# Mutating an antibody Fv against a DUF6922 protein

The target is a DUF6922 domain-containing protein from Ignavibacteria.

Target sequence: MNKLSEKQKKYFWDCNFDELNFEDHKKFILIRLLTFADFEGIKFILKNYSAKEVNDYINSKGAMTLTHNNLCFWQKLTKYDELWEK

Starting Fv, numbered sequentially along each chain: VH: QVQLVQSGAEVKKPGASVKVSCRASGYTFTRYAISWVRQAPGQGLEWMGWINPDNLKTDYSQKLQGRVTMTTDTSTNTVYMELRTLQSDDTAVYYCARSLQGLLDDDDSYGFDVWGQGTTVTVSS VL: DVVMTQSPLSLPVTLGQPASISCRSSQSLDDYPGYENLNWFQQGPGQSPRRLIYKGSKRSSGVPDRFSGSGSGTDFTLKISRVEAEDVGVYYCMQDEDLPLTFGGGTKVEIK

Here is the predicted structure of the unmutated complex.
């Protein structure tokens, strides 16, 4: 099942969106959405990812690739359990 | 002209420390991480670690953990790499190289697109 | 750590002839459709490394089109369609899928 819809197409201007599959490209999708950190991207991440998945990325490769403000934002968000409840 | 210009060659005795500088120009310093890569004589390339000058996070190779420290000076757009407790097998050319950071819209922004000229560190008694 | 294995270690070539360098990783370097977390570098004698290929197959700015990268999963190839004198040096692959970043052992290209 592909959780991606037309609402997420704007984040993937540099690749073939129709070939993008949530289950197959979960890490790539996360990285792109974390970097944008806009309202729609945040909602998608909270709905479809766990706090652990996000925290694992931001403490490894994400620390290398995210800006200071972006990194701080997501570090704080992963600590509020109620935001990640499904 | 994006450039990384490194400090000059160093000769050190075992047990000493060395601090190599890498001065960036021609781009926004805080938009790119800086990696350090070393090369022993006649050998391949070894990644030592990196520093993100925007968020100040560092990550070091496990082999060097405890002996290496990377810092920045944003007023001079400079990254420093300090390697302590030097031994003869630390003799190498040390390179800085910039790495992708964040939302860059250009398509050539993944790792190590620009390298410094290298700094030779010789450790001998 | 992701282990990167290059072959051959030494590659003597004739000017104008093709050359091919192999790189194999201990885990998949796939990222998104058509892109791999695999880079190629060239180091000329006495010089700093220079990036040739990133994302598995994309040429860096200023790199001649005689250089091409291909492969997916764990198997990658750098090809030089017609070797020129300035192509001598050591070629390295590098993965940027996981930390620590790791390089292949290098392939020395020389004119025979």
């Amino acid at each position: 099942m592909n959780k991606l819809s037309e609402k997420q197409k704007k984040y993937f201007w540099d690749c073939n969106f129709d070939e993008l599959n949530f289950e197959d490209h979960k890490k790539f999708i996360l990285i792109r959405l974390l970097t944008f950190a806009d309202f729609e991207g945040i909602k998608f991440i909270l709905k479809n990812y766990s706090a652990k998945e996000v925290n694992d990325y931001i403490n490894s490769k994400g620390a290398m690739t995210l800006t200071h403000n972006n990194l701080c934002f997501w570090q704080k968000l992963t600590k509020y359990d109620e935001l990640w409840e499904k | 002209q994006v450039q990384l210009v490194q400090s000059g060659a160093e000769v050190k005795k075992p047990g000493a420390s060395v601090k190599v500088s890498c001065r960036a120009s021609g781009y926004t310093f805080t938009r790119y991480a800086i990696s350090w890569v070393r090369q022993a004589p006649g050998q391949g390339l070894e990644w030592m670690g990196w520093i993100n000058p925007d968020n100040l996070k560092t990550d070091y190779s496990q082999k060097l953990q405890g002996r290496v420290t990377m810092t920045t000076d944003t007023s001079t757009n400079t990254v420093y790499m300090e390697l302590r407790t030097l031994q003869s097998d630390d003799t190498a050319v040390y390179y800085c190289a910039r790495s992708l950071q964040g939302l860059l819209d250009d398509d050539d922004s993944y790792g190590f697109d620009v390298w410094g000229q290298g700094t030779t560190v010789t450790v001998s008694s | 750590d992701v282990v990167m294995t290059q072959s051959p270690l030494s590659l003597p070539v004739t000017l104008g002839q093709p050359a091919s360098i192999s790189c194999r990783s201990s885990q998949s370097l796939d990222d998104y459709p058509g892109y791999e977390n695999l880079n190629w570098f060239q180091q000329g004698p006495g010089q700093s490394p220079r990036r040739l290929i990133y994302k598995g197959s994309k040429r860096s700015s200023g790199v001649p089109d005689r250089f091409s990268g291909s492969g997916s999963g764990t198997d990658f190839t750098l090809k030089i369609s017609r070797v020129e004198a300035e192509d001598v040096g050591v070629y390295y692959c590098m993965q940027d899928e996981d930390l620590p970043l790791t390089f292949g052992g290098g392939t020395k290209v020389e004119i025979k």

All structures and binding effects here are predictions, not measurements.

## Round 1

Heavy Asn52Trp/Asp54Ile with light Leu99Tyr is predicted to be harmful, so the starting design remains the reference. In it, heavy Asn52 hydrogen-bonds to the backbone of target Ala63, Met64 and Leu66, and heavy Asp54 to that of target His68. Bulky hydrophobic replacements probably cannot reproduce these bonds, though the model places the variant too uncertainly to tell.

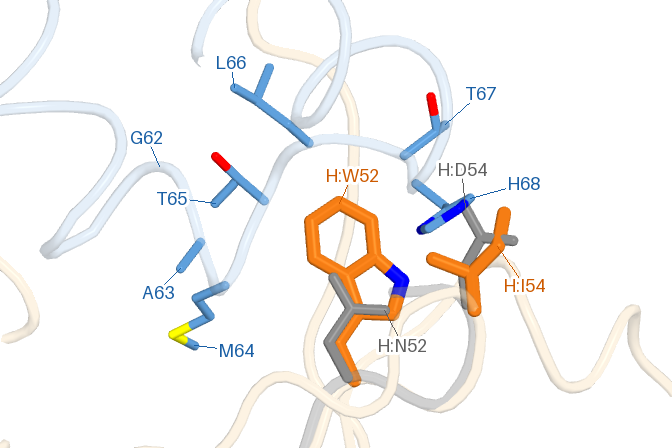
Heavy Asn52Trp/Asp54Ile overlaid on the earlier pose near target Gly62 to His68, with old side chains gray, new ones orange and target residues blue. Here and below, any dashes link polar atoms that lie close in one sampled model; only those that persist from model to model count as bonds in the text.

## Round 2

Heavy Leu103Gly with light Asp31Leu is expected to enhance affinity and becomes the reference. Light Asp31 lay against target Phe28, while leucine covers both Phe28 and Lys27, plausibly a better match for an aromatic ring and lysine's aliphatic stem. Heavy position 103 gives up target Thr35, and heavy Leu104 gains target Phe36, so either mutation could be responsible.

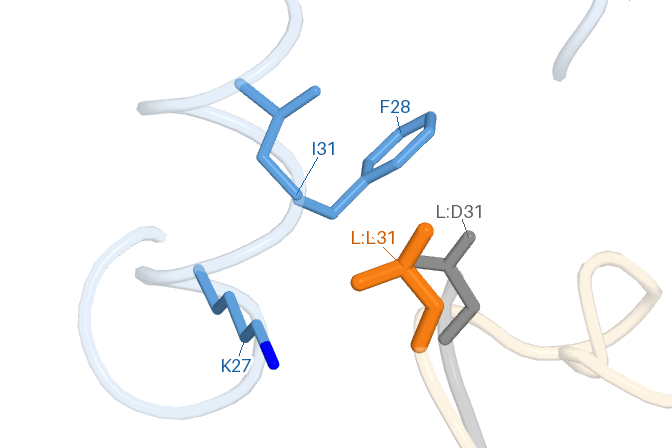
Light Asp31Leu beside target Lys27, Phe28 and Ile31.

## Round 3

Heavy Gly102Leu with light Tyr32His is computed to be unfavorable and is dropped. Light Tyr32 nestles among target Cys15, Leu20, His25 and Phe28 and bonds to the Asn16 backbone. The smaller histidine keeps only Phe28. Heavy Leu102 adds packing against target Thr65, but its effect cannot be separated from the histidine's.

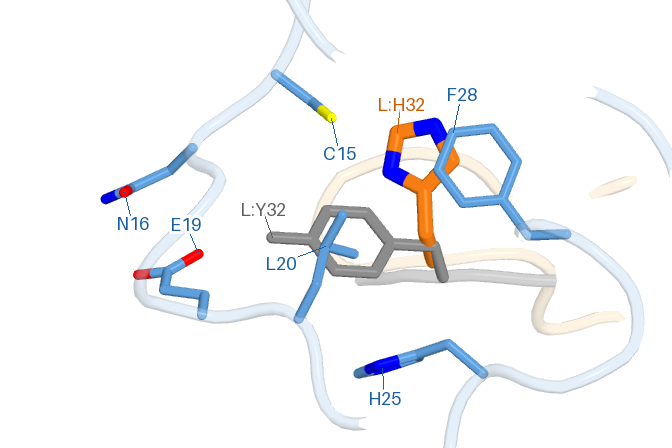
Light Tyr32His among target Cys15, Leu20, His25 and Phe28.

## Round 4

Light Tyr32Gly/Asp98Glu is predicted to be harmless but no improvement, and the reference stands. Glycine loses nearly all the ring's contacts, while light position 98 has no stable partner before or after. New packing may compensate: light Pro33 meets target Glu19 and Leu20, and heavy Leu104 meets target Thr35.

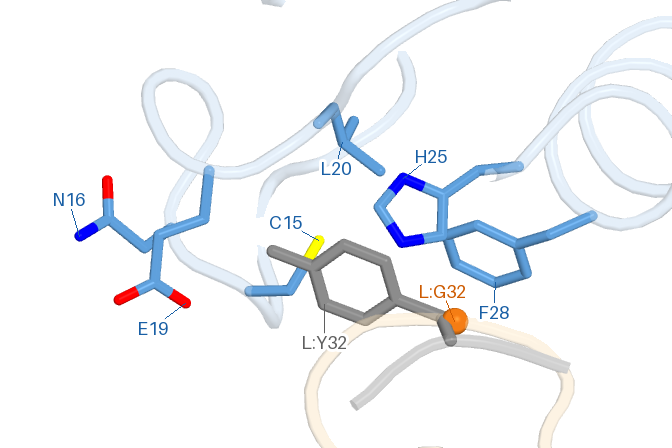
Light Tyr32Gly near target Glu19, Leu20, His25 and Phe28.

## Round 5

With heavy Asn52Glu/Leu104Phe and light Leu99Ile, the Fv is far less likely to bind, by the model, and none is kept. No reliable pose emerges. Glutamate is longer than asparagine and cannot donate hydrogen bonds to backbone carbonyls, making it a suspect. However, the two replaced leucines also had partners, target Phe36 and Ser60 respectively.

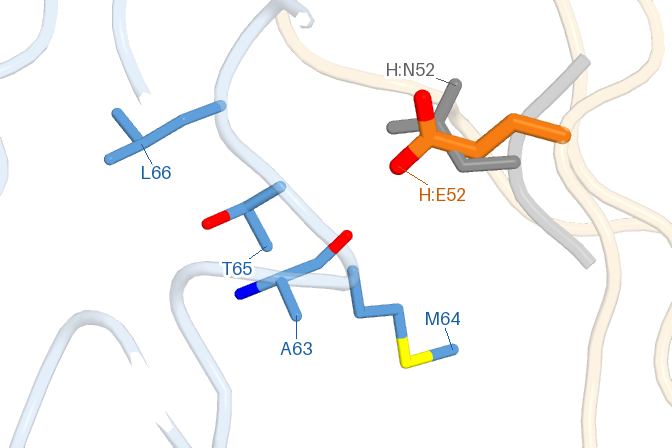
Heavy Asn52Glu beside target Ala63 to Leu66.

## Round 6

Light Leu31His/Tyr35Ile/Glu97Asp is expected to reduce affinity and is discarded. Each position loses something. Light His31 keeps target Phe28 but not Lys27, and light Ile35 lacks the tyrosine's Phe28 packing and hydrogen bond to target Arg32. Light Asp97, perhaps too short, loses the salt bridge to target Lys27.

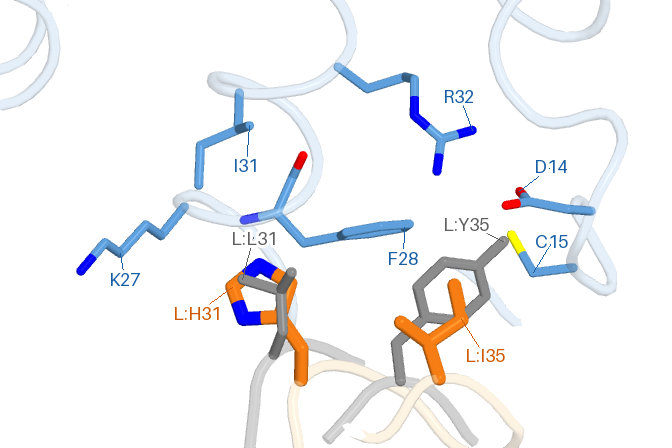
Light Leu31His/Tyr35Ile with target Lys27, Phe28 and Arg32.

## Round 7

Heavy Asp54Asn/Asn55Asp with light Tyr32Leu is computed to be strongly unfavorable, leaving the reference unchanged. The variant's placement is uncertain. In the reference, heavy Asp54 bonds to the backbone of target His68, and heavy Asn55 to that of Ala63 and Leu66. Swapping them may mismatch donors and acceptors, although the tyrosine ring disappears too.

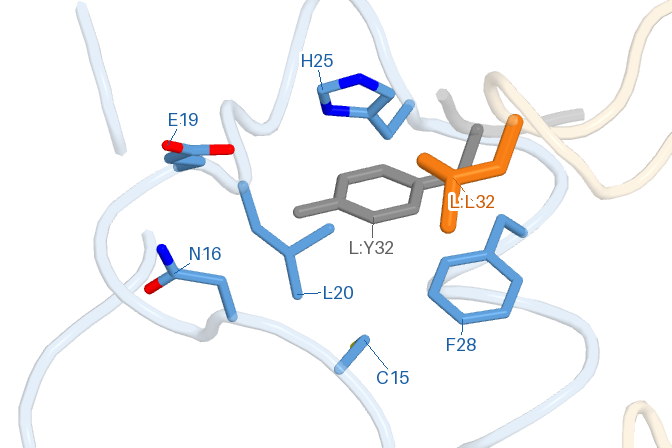
Light Tyr32Leu with target Cys15, Leu20, His25 and Phe28.

## Round 8

Heavy Ala33Ser/Trp50Leu/Ser99Tyr/Asp105Pro is predicted to be helpful, and all four carry forward. Heavy Ser33 adds a hydrogen bond to the target Met64 backbone, and heavy Leu50 retains Met64 packing. Two previously idle CDR-H3 positions now reach the target: Tyr99 grazes its Lys61 and Thr65, and Pro105 rests against its Trp13 and Phe36. Proline often sits well on aromatic rings, but no single contribution is isolated.

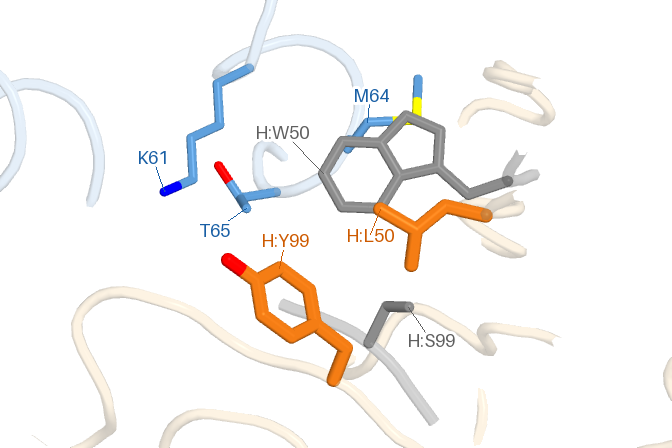
Heavy Trp50Leu/Ser99Tyr near target Lys61, Met64 and Thr65.

## Round 9

Heavy Leu50Trp/Leu104Asp with light Tyr35Asn is computed to be favorable, giving a new reference. The restored tryptophan covers target Ala63 as well as Met64, so leucine may have been a passenger in round 8. Light Asn35 still contacts target Phe28, and heavy position 104 still only brushes target Trp13. Elsewhere, heavy Tyr99 gains target Met64, and heavy Gly102 pairs backbones with target Thr65.

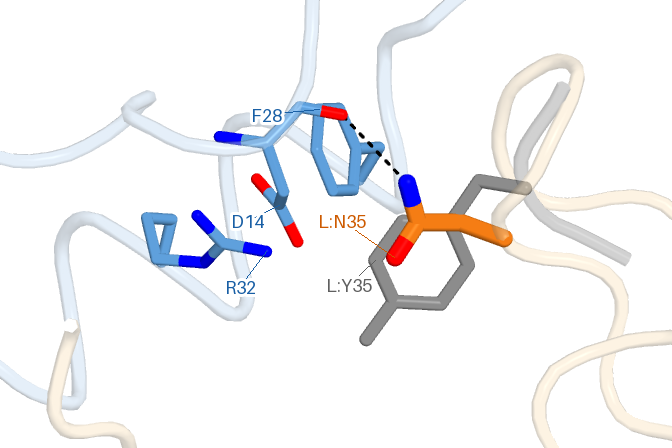
Light Tyr35Asn beside target Asp14, Phe28 and Arg32.

## Round 10

Heavy Asn55Met with light Tyr32Ile is expected to reduce affinity sharply and is rejected. Methionine still lies against target His68, and isoleucine keeps the tyrosine's packing partners. Light Leu31 loses target Ile31, but such modest shifts do not explain so large a drop.

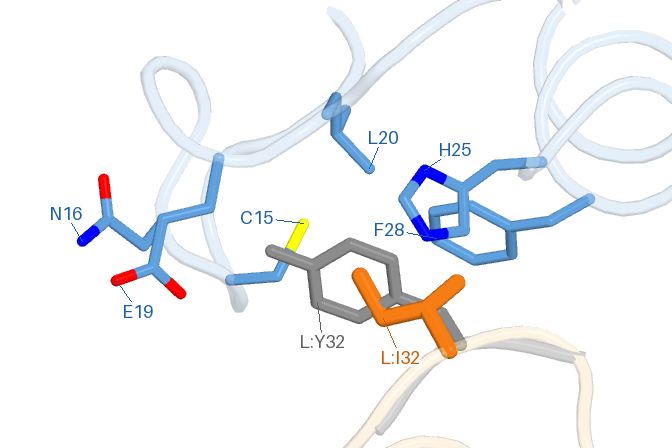
Light Tyr32Ile among target Cys15, Leu20, His25 and Phe28.

## Round 11

Heavy Asp54Gly with light Leu31Pro makes binding less likely, by the model, so the reference holds. Glycine forfeits the hydrogen bond to the target His68 backbone, and proline keeps target Phe28 but loses Lys27 and Ile31. A new salt bridge from light Lys55 to target Asp14 apparently cannot make up the difference.

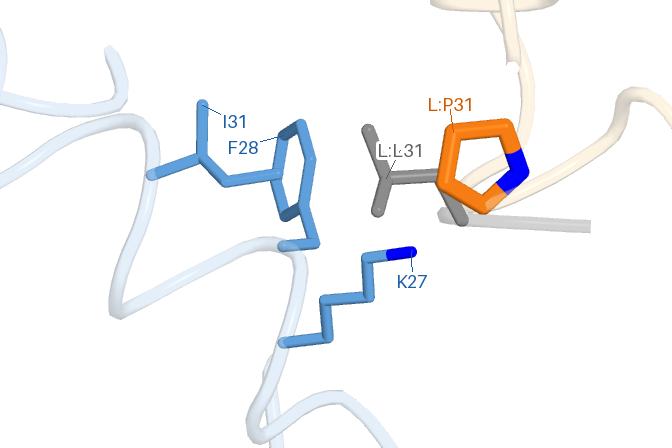
Light Leu31Pro beside target Lys27, Phe28 and Ile31.

## Round 12

Heavy Asn55Thr with light Tyr32Ile/Glu97Tyr is predicted to be very harmful and is set aside. Light Tyr97 cannot form the salt bridge to target Lys27, while the other two positions keep their packing. As in rounds 7 and 10, heavy Asn55 is replaced while light position 32 turns aliphatic. The tolerance of light Gly32 points toward heavy Asn55, but a branched side chain at light 32 could carry its own cost.

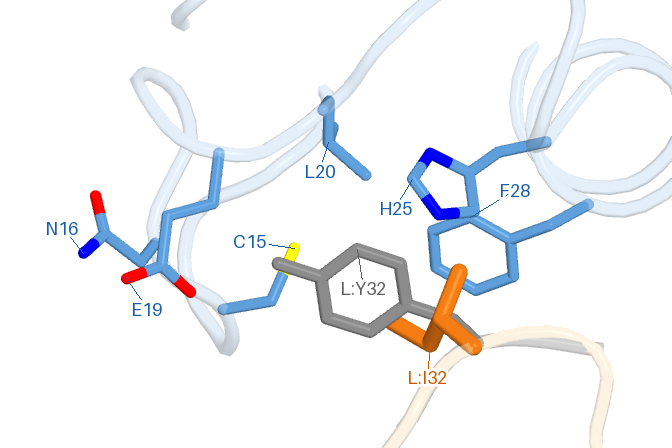
Light Tyr32Ile near target Asn16, Glu19, Leu20 and Phe28.

## Round 13

Heavy Gln101Leu with light Asp96His/Leu101Phe is expected to enhance affinity and is adopted. Light Phe101 reaches target Lys61 and Met64, where leucine had no stable contact. Heavy Leu101 trades a bond to the target Leu66 backbone for packing on Thr65, and light position 96 keeps its own backbone's bond to target Lys61. Fuller nonpolar burial of this stretch is a plausible explanation.

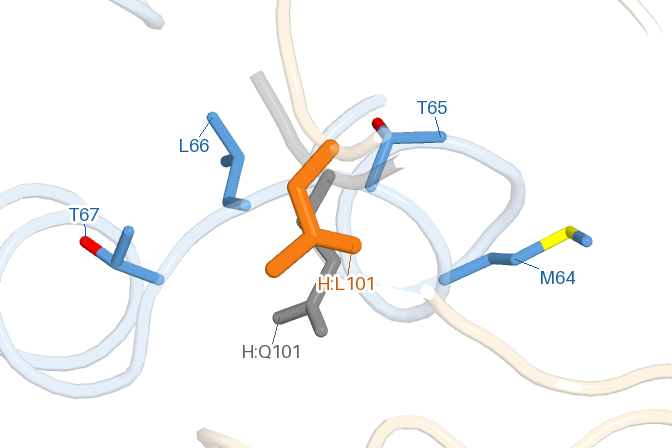
Heavy Gln101Leu alongside target Met64 to Thr67.

## Round 14

Heavy Trp50Ser/Asp104Val is computed to be unfavorable, and neither is retained. Serine still touches target Met64 but loses Ala63, while valine only skims target Trp13 and Phe36. Losing the broad indole seems the likelier cause, though that remains an inference.

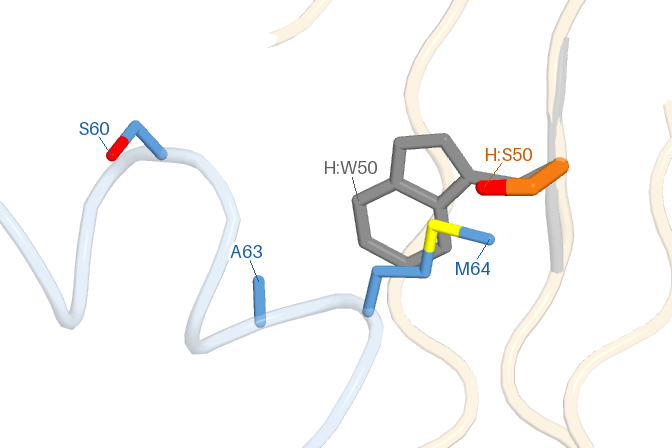
Heavy Trp50Ser near target Ser60, Ala63 and Met64.

## Round 15

Heavy Leu100Pro/Gly102Asn is predicted to be helpful and becomes the reference. Heavy Asn102 preserves glycine's backbone pairing with target Thr65 and adds hydrogen bonds to target Thr35, Tyr57 and Thr65. An amide, both donor and acceptor, should suit these hydroxyls. Heavy Pro100 hardly meets the target but may help shape the loop.

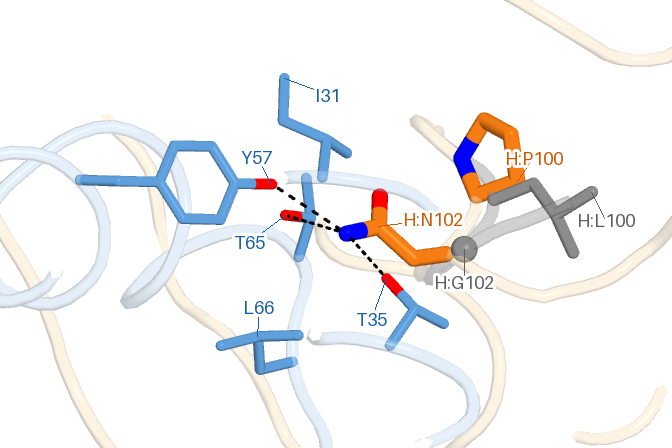
Heavy Leu100Pro/Gly102Asn with target Thr35, Tyr57 and Thr65.

## Round 16

Heavy Asn52Gly/Gly103Thr leaves the Fv much less likely to bind, by the model, and is not kept. Glycine removes the bonds to the backbone of target Ala63, Met64 and Leu66, and heavy Ser33 also loses its hold on Met64. Heavy Thr103 offers only glancing contact with target Phe36 and Thr67. The lost network probably accounts for much of the decline.

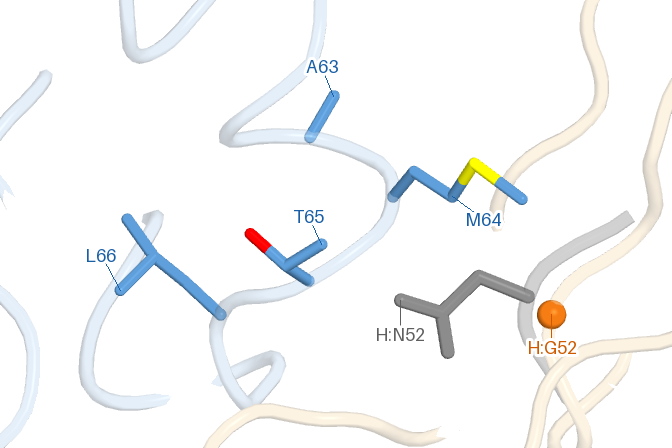
Heavy Asn52Gly beside target Ala63 to Leu66.

## The final design and what the target wants

The round 15 design is the best overall, with a confidently modelled interface and far better predicted binding than the start. It carries heavy Ala33Ser/Ser99Tyr/Leu100Pro/Gln101Leu/Gly102Asn/Leu103Gly/Leu104Asp/Asp105Pro and light Asp31Leu/Tyr35Asn/Asp96His/Leu101Phe.

Final sequence: VH: QVQLVQSGAEVKKPGASVKVSCRASGYTFTRYSISWVRQAPGQGLEWMGWINPDNLKTDYSQKLQGRVTMTTDTSTNTVYMELRTLQSDDTAVYYCARYPLNGDPDDDSYGFDVWGQGTTVTVSS VL: DVVMTQSPLSLPVTLGQPASISCRSSQSLDLYPGNENLNWFQQGPGQSPRRLIYKGSKRSSGVPDRFSGSGSGTDFTLKISRVEAEDVGVYYCMQHEDLPFTFGGGTKVEIK

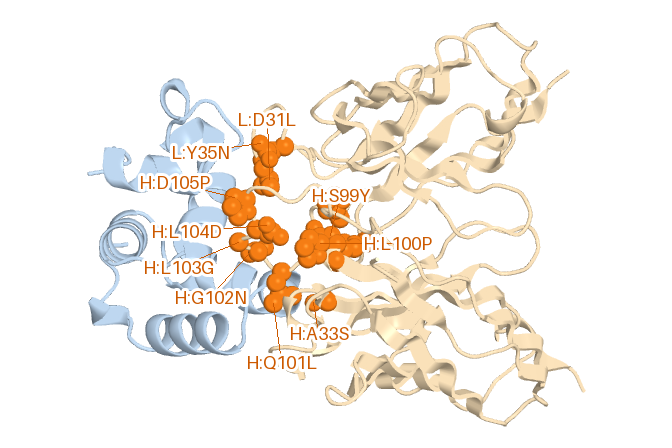
The final complex, with the target pale blue, the binder pale orange and side chains that differ from the start as orange spheres.

Because mutations always came in groups, preferences at single positions are inferred. The predictions most consistently favor short polar side chains along the target backbone from Ala63 to His68, namely heavy Asn52, Asp54 and Asn55, joined by heavy Ser33. They also favor aromatics around target Met64 (heavy Trp50 and Tyr99, light Phe101), nonpolar heavy Leu101 on target Thr65, and the heavy Asn102 amide among the nearby hydroxyls.

Elsewhere, the model favors heavy Pro105 against target Trp13, hydrophobic light Leu31 over target Lys27 and Phe28, and light Glu97 paired with that lysine. Light Tyr32 packs extensively, yet a glycine variant fares about as well, so many contacts need not make a residue essential.

The predictions argue against disturbing the polar CDR-H2 trio, shrinking heavy Trp50 to serine, putting histidine or proline at light 31, or shortening or neutralizing light Glu97.